Side-chain swaps in a nanobody against the ribonuclease P protein

The surface this nanobody covers is a stretch of beta sheet, with a helix along one side and loops around its edge. It mixes aromatic and aliphatic side chains with several arginines and lysines. It belongs to the protein component of ribonuclease P from Bacteroidia, part of the enzyme that trims the 5′ end of precursor tRNA. Every structure and outcome described here is a computational prediction, and none comes from an assay.

The target sequence is: MKQRAFTFGKSEKLCSRKVIDKLFDRGEAFMAFPLRVQYLCDALPEDVQVQAMFSVSKRRFKRAVKRNLLKRRMREAYRLNKEPLLAVLKEKNKQAGIAFLFVSKEEMDYHSIEKAMKKAIQRLINEVQGL

The starting nanobody (VHH) is: QLQLQESGPGLVKPSETLSLTCTVSGGSVSNGFYYWSWIRQPPGKGLEWIGHIQHDVPPDYNPSLKNRVTISVDTSKNQFSLKLSSVTAADTAVYYCARSSFNTGEEDSRGQGTLVTVSS

Predicted starting complex, target first:
């Protein structure tokens, strides 16, 4: 039930070079360790409230298996917790591009990543509500 | 056009602190997609990575230097800096600042370099 209600489809993936460049040039950032969160409220090329990307440093995690595991944990944590953020954005008639960067030197388990994701999402909700 | 320029004293006395600043123009030190790095090249030797910093993230340092190195960011001046304490003649080198991507670790810009000599 919850997983079907909390999909993360292709249209919700932040892939556009133009959107990514603008996000990091003009966006704002905050820390919810181990996540560095970059966001920009701006129009998106798809009819969704958020496009999100999840990034792990190749310099810190040289093995692709570990990077993909960390990315998957971040994506799952976002997918399961995003709905209140999407609702606030829809109410405000706004869209946002968001990048979640994993900045810890150490691997972290799902529980720790989800705890940080919940804090990140609540912070994003607060920022959007101030619009 | 992104530009990086090193500045600081070219001569430092042994046991003192080497202090350099990199001024960034055409980009922002606050950009979280990038690492801001210090690299050095001692005379006749290869490049040695000193460390890097990502805005609002604790820096990473070369383990051989970590006890003597501090890298920091000053967003108000769009600069990042290097402090290397307790220098010896072995710290004589050309020092470069550089930018690299968070994702790939690949350097995409480097300053012209500044020679720092450690001498009495």
């Amino acid at each position: 039930m919850k997983q079907r209600a909390f999909t993360f489809g292709k249209s919700e993936k932040l892939c556009s070079r133009k959107v990514i460049d603008k996000l990091f040039d003009r966006g704002e950032a905050f820390m919810a360790f181990p996540l560095r969160v970059q966001y920009l409220c701006d129009a998106l090329p798809e009819d969704v409230q958020v496009q999100a990307m999840f990034s792990v440093s190749k310099r810190r995690f040289k093995r692709a298996v570990k990077r993909n595991l960390l990315k998957r944990r971040m994506r799952e944590a976002y997918r399961l917790n995003k709905e209140p953020l999407l609702a606030v954005l829809k109410e405000k008639n706004k869209q946002a591009g968001i990048a979640f960067l994993f900045v810890s030197k150490e691997e972290m388990d799902y529980h720790s990543i989800e705890k940080a994701m919940k804090k990140a999402i609540q912070r994003l909700i607060n920022e959007v509500q101030g619009l | 056009q992104l530009q990086l320029q090193e500045s600081g004293p070219g001569l430092v006395k042994p046991s003192e602190t080497l202090s350099l600043t990199c001024t960034v123009s055409g980009g922002s030190v606050s950009n979280g997609f990038y690492y801001w790095s210090w690299i050095r090249q001692p005379p006749g030797k290869g490049l040695e990575w000193i460390g890097h910093i990502q805005h609002d993230v604790p820096p990473d340092y070369n383990p051989s230097l970590k006890n003597r190195v501090t890298i920091s960011v000053d967003t108000s001046k769009n600069q990042f800096s290097l402090k290397l304490s307790s220098v010896t003649a072995a710290d004589t080198a050309v020092y470069y600042c550089a930018r690299s991507s968070f994702n790939t670790g690949e350097e995409d810009s480097r300053g012209q370099g500044t020679l720092v000599t450690v001498s009495s």

Residues are numbered sequentially along each chain, not by an antibody scheme. Each variant is made from the best design so far, which I call the template, and is compared with it. The first template is the starting nanobody, which the calculation cannot place on the target with any confidence.

We begin with Phe102Trp in the binder's CDR3, which is disfavored by the calculation. Tryptophan keeps the position aromatic but brings a larger ring system and a hydrogen-bond donor. Neither version has a reliable placement on the target, so there are no contacts to explain the difference, and Phe102 stays.

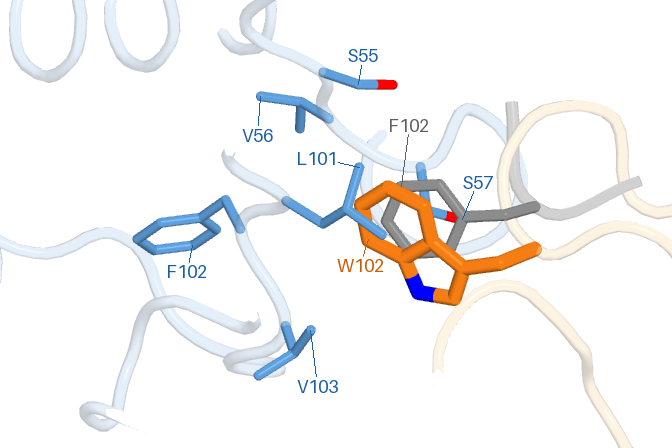
The binder's Phe102Trp swap, with the old side chain in gray, the new one in orange and target residues, including Ser55, Val56, Ser57 and Leu101, in blue. Only one of the repeated predictions is pictured each time, with dashes for its possible hydrogen bonds; a bond that most other predictions lack is treated as absent in the text.

Ser30Thr, in CDR1, comes out about level with the template. This is a conservative swap that keeps the hydroxyl and adds a methyl group. The binding mode remains uncertain with either residue, and the template keeps its serine.

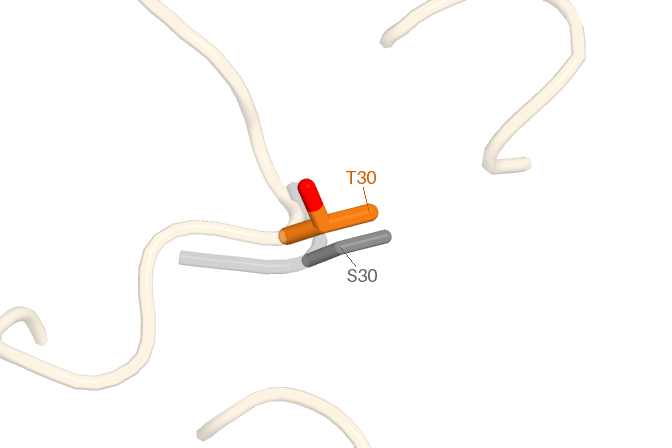
The binder's Ser30Thr swap, with no target residue near enough to be drawn.

Asn103Tyr, in CDR3, comes out behind in the prediction. A compact amide gives way to a bulky phenol ring, but with the complex still undefined I cannot say what that ring meets. The swap is dropped.

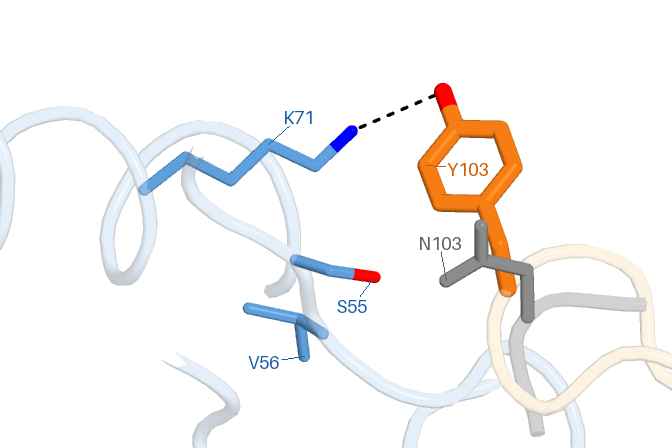
The binder's Asn103Tyr swap, shown with target Ser55, Val56 and Lys71.

His55Ser, in CDR2, is favored by the calculation. With histidine the nanobody has no dependable position, whereas with serine it settles onto the target, and the new residue makes a hydrogen bond to target Arg36, on one of the strands. A reasonable inference is that the imidazole is too large for this spot and that a smaller residue lets CDR2 approach the sheet. This variant becomes the template.

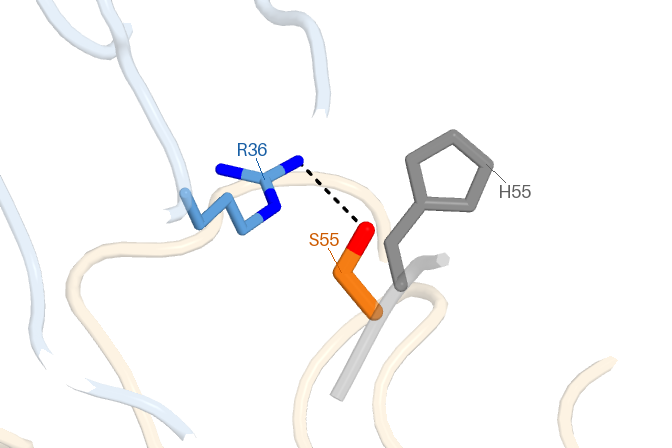
The binder's His55Ser swap, shown with target Arg36.

On that template, Asn103Phe is expected to reduce affinity. The binder's Asn103 only grazes target Ser55, Val56 and Lys58, so it might look free to change, yet with phenylalanine there the calculation loses confidence in the whole arrangement. As with tyrosine, a ring seems hard to accommodate in the nanobody as it stands. The asparagine is retained.

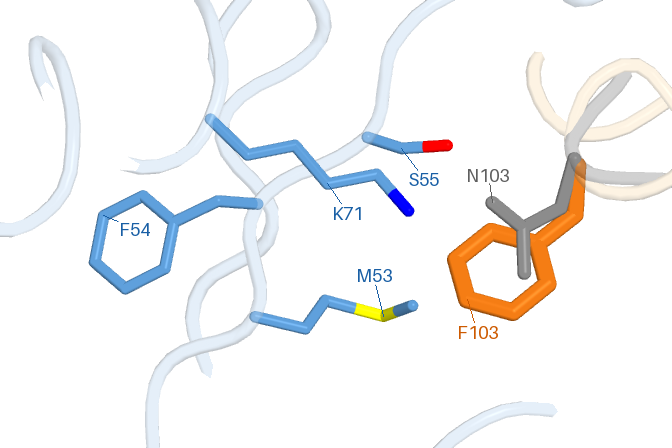
The binder's Asn103Phe swap, shown with target Met53, Phe54, Ser55 and Lys71.

Asp60Ser, in CDR2, comes out far behind in the prediction. In the template, the binder's Asp60 forms a salt bridge with target Arg60, in a loop rich in basic residues. Serine is shorter and uncharged, so it cannot replace that pairing, and the variant has no trustworthy binding mode. The size of the loss suggests that a negative charge here helps orient the nanobody. Asp60 stays in the template.

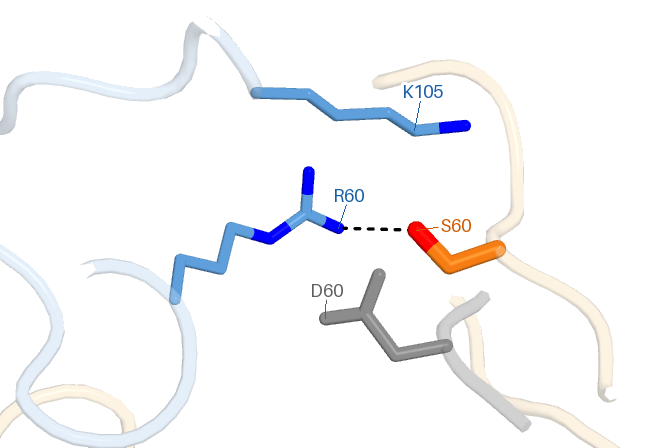
The binder's Asp60Ser swap, shown with target Arg60 and Lys105.

Ser55Ala, also in CDR2, is expected to enhance affinity. The serine hydrogen-bonds to target Arg36, and alanine still does so, using its backbone. The hydroxyl is therefore dispensable. Taken together, histidine, serine and alanine suggest that this position mainly needs a side chain small enough to let the main chain reach the arginine. Ala55 is carried forward.

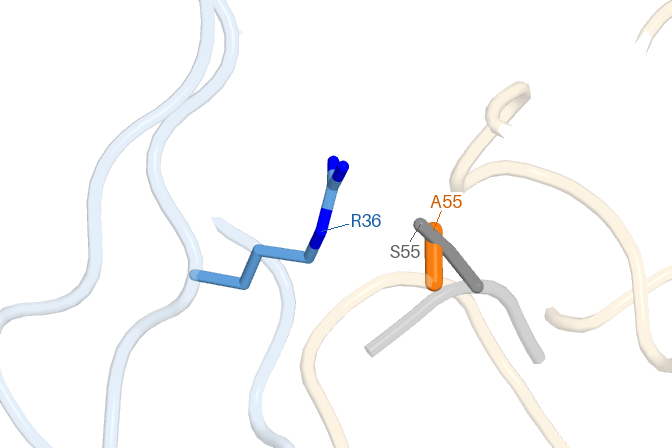
The binder's Ser55Ala swap, shown with target Arg36.

The next variant combines Ala55Gln in CDR2 with Phe102Gln in CDR3, and the calculation strongly disfavors it. In the template, Ala55 has its backbone bond to target Arg36, while the binder's Phe102 lies against target Ser55, Val56, Ser57, Leu101 and Val103. With two glutamines, the nanobody can no longer be placed reliably. One swap returns bulk to a position that seems to prefer little, and the other trades a broad nonpolar ring for a flexible amide. Either could be responsible, and neither is kept.

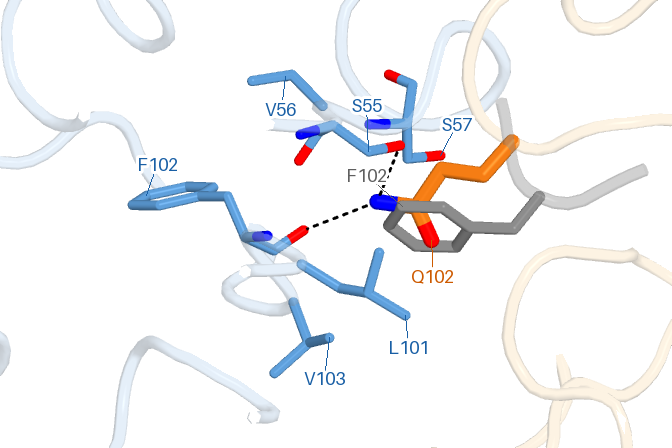
The binder's Phe102Gln swap, shown with target residues including Ser55, Val56, Ser57, Leu101 and Val103.

Asp56Leu, in CDR2, comes out ahead in the prediction. The aspartate forms a salt bridge with target Arg36, and leucine gives that up to rest against target Ala29 and Phe30, on a strand. Nearby, the binder's Asp60 loses its salt bridge to target Arg60 and leans on target Lys105 instead. So two charge pairs go and the design still improves, perhaps because covering nonpolar surface is worth more here than pairing charges that water already solvates well. Leu56 joins the template.

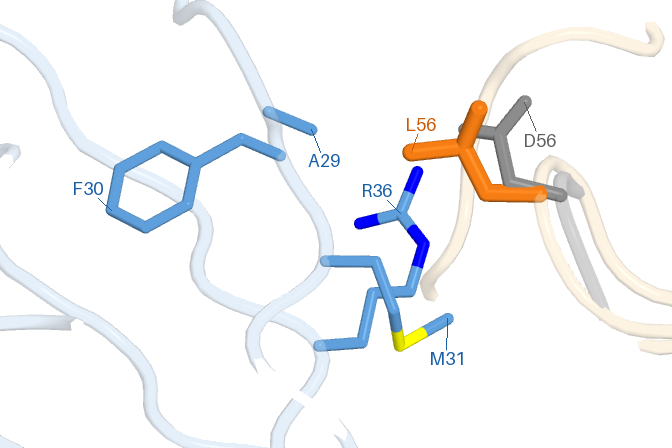
The binder's Asp56Leu swap, shown with target Ala29, Phe30, Met31 and Arg36.

Asn103Phe, now made alongside Ala55 and Leu56, is disfavored by the calculation. In this template the asparagine hydrogen-bonds to target Ser55 and shares a main-chain hydrogen bond with target Lys58. Phenylalanine exchanges these for contact with target Phe24, Met53, Ser55 and Leu101, a largely hydrophobic patch. Elsewhere, the binder's Phe102 loses a backbone hydrogen bond to target Ser57, and its Asp60 regains the bridge to target Arg60 while leaving Lys105. The ring finds suitable partners, but apparently they do not repay what is lost. The template is unchanged.

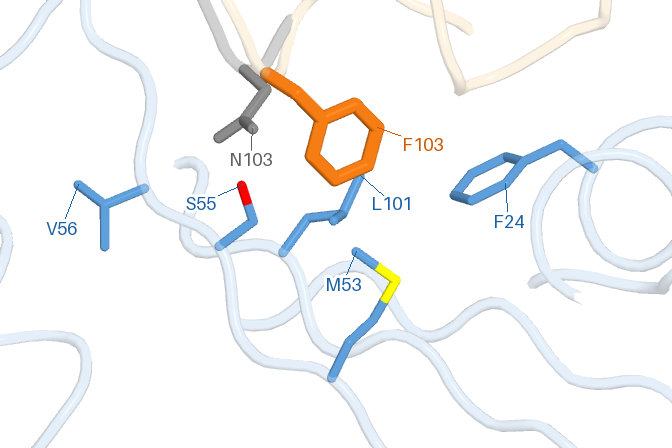
The binder's Asn103Phe swap, shown with target Phe24, Met53, Ser55, Val56 and Leu101.

Pairing Phe33Ala in CDR1 with Asn103Phe in CDR3 gives a variant that the calculation favors. The binder's residue 33 touches target Phe24, on the helix, whether it is phenylalanine or alanine. Phe103 again trades the asparagine's hydrogen bonds for target Phe24, Met53, Ser55 and Leu101, and the backbone bond from the binder's Phe102 to target Ser57 is again lost. The binder's Asp60 recovers its bridge to target Arg60, this time without letting go of Lys105.

This variant differs from the previous one only by Phe33Ala, so the alanine is what helps when Phe103 is present. Both binder positions contact target Phe24, and my reading is that two large rings crowd each other there, which would also fit the earlier results with aromatics at 103. Phe33Ala is never tested alone, however, so it could simply be beneficial by itself. Both swaps enter the template.

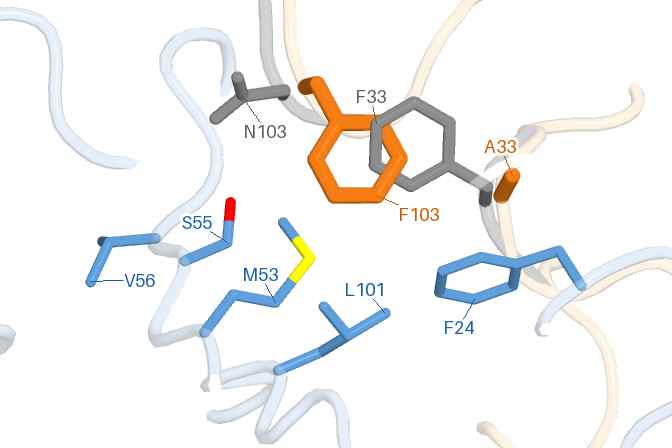
The binder's Phe33Ala and Asn103Phe swaps, shown with target Phe24, Met53, Ser55, Val56 and Leu101.

Val57Met, in CDR2, is expected to reduce affinity sharply. The valine sits against target Val103, and methionine keeps that contact while also reaching target Met31. The contacts alone do not account for so large a loss. Possibly a short, branched side chain fits the space or supports the loop in a way that a long, flexible one cannot. Val57 stays.

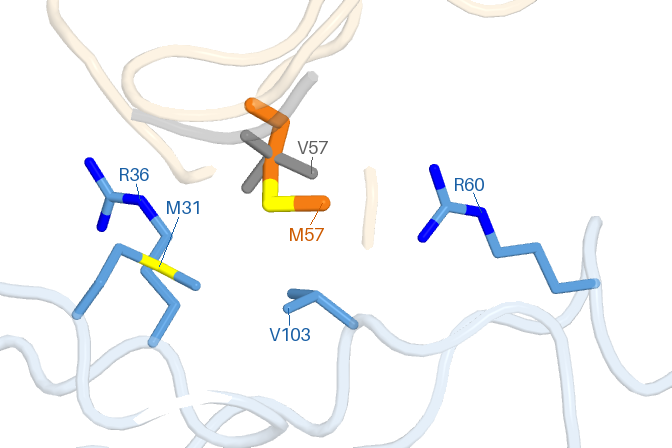
The binder's Val57Met swap, shown with target Met31, Arg36, Arg60 and Val103.

With Asn31Arg, in CDR1, the design falls far behind in the prediction. Both residues lie against target Phe24, so again the contacts offer no explanation. A long, positively charged side chain may be awkward beside that ring, or unwelcome on a target that is already basic, but this is conjecture. The template keeps Asn31.

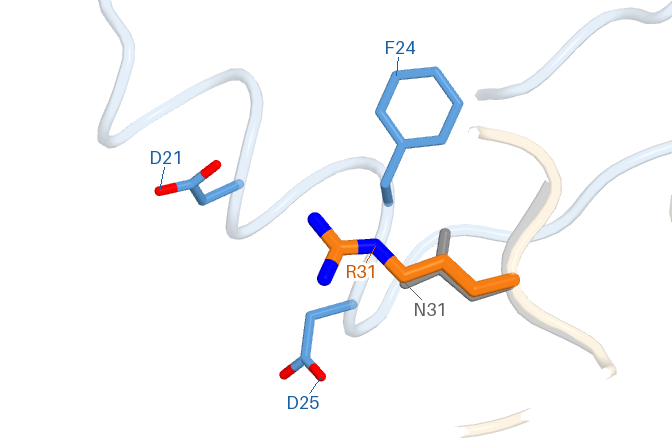
The binder's Asn31Arg swap, shown with target Asp21, Phe24 and Asp25.

Thr104Asp, in CDR3, leaves the prediction essentially unchanged. Threonine makes only glancing contact with target Lys58, and so does aspartate. One might expect the acid to pair with the lysine, but no salt bridge appears, probably because the position lies at the rim of the interface. The swap is not adopted.

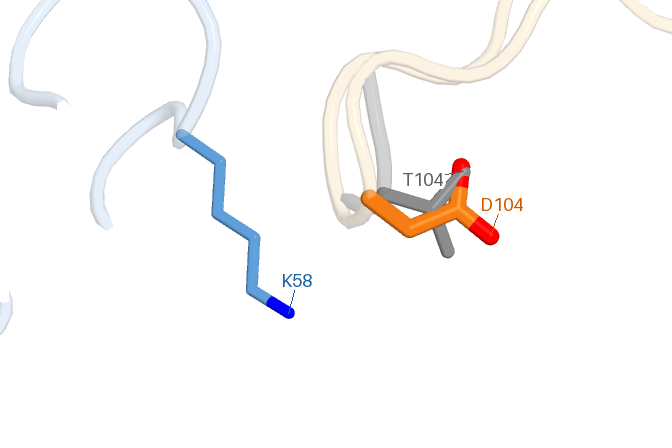
The binder's Thr104Asp swap, shown with target Lys58.

Gln54Leu together with Val57Glu, both in CDR2, is heavily disfavored by the calculation. In the template, Gln54 just brushes target Arg36, Leu101 and Val103, and Val57 rests on target Val103. After the swaps, no convincing complex emerges. Putting a carboxylate against a nonpolar side chain is a plausible cause, though the loss of the glutamine may also matter and the two effects cannot be separated. The template stands.

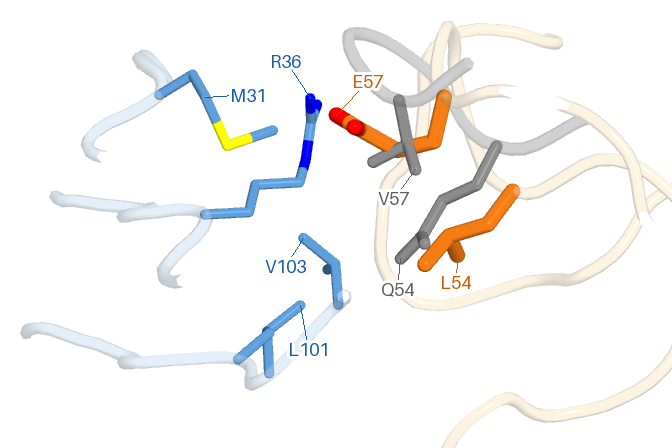
The binder's Gln54Leu and Val57Glu swaps, shown with target Met31, Arg36, Leu101 and Val103.

The best design overall is thus the one carrying Phe33Ala, His55Ala (by way of serine), Asp56Leu and Asn103Phe. It comes out far ahead of the starting nanobody in the prediction, and its interface is modelled with confidence.

Its sequence is: QLQLQESGPGLVKPSETLSLTCTVSGGSVSNGAYYWSWIRQPPGKGLEWIGHIQALVPPDYNPSLKNRVTISVDTSKNQFSLKLSSVTAADTAVYYCARSSFFTGEEDSRGQGTLVTVSS

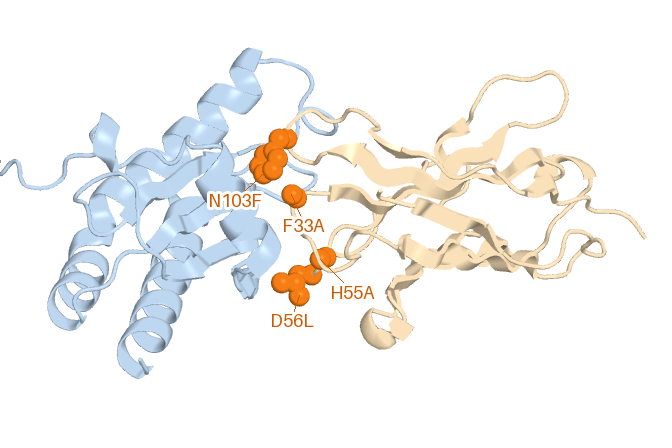
The whole final complex, with the target in pale blue, the binder in pale orange and the side chains that differ from the start as orange spheres.

What the predictions favor against this target is nonpolar cover over the sheet and the adjoining helix, with polar contacts around it. CDR3 supplies two phenylalanines: Phe102 lies over target Ser55, Val56, Ser57 and Leu101, and Phe103 meets target Phe24, Met53, Ser55 and Leu101. The ring at 103 is favored only in the company of the small Ala33, which joins the binder's Asn31 against target Phe24.

In CDR2, the predictions favor a small residue at 55 whose backbone can bond to target Arg36, a leucine at 56 against target Ala29 and Phe30, and a compact valine at 57 against target Val103. They also favor an acid at 60, which in the final model forms salt bridges with target Arg60 and Lys105. Two binder residues that are never varied complete the interface: Tyr35 hydrogen-bonds to target Ser57, and the framework's Trp49 lies against target Arg59.

The calculations argue against extra bulk at binder positions 31, 55, 57 and 102, against keeping rings at both 33 and 103, and against removing the charge at 60. Nor do they reward acids everywhere, basic as the target is: aspartate is better replaced by leucine at 56 and makes no clear difference at 104. They favor negative charge where it pairs directly with the target's basic loops, and closely fitting nonpolar side chains over the sheet.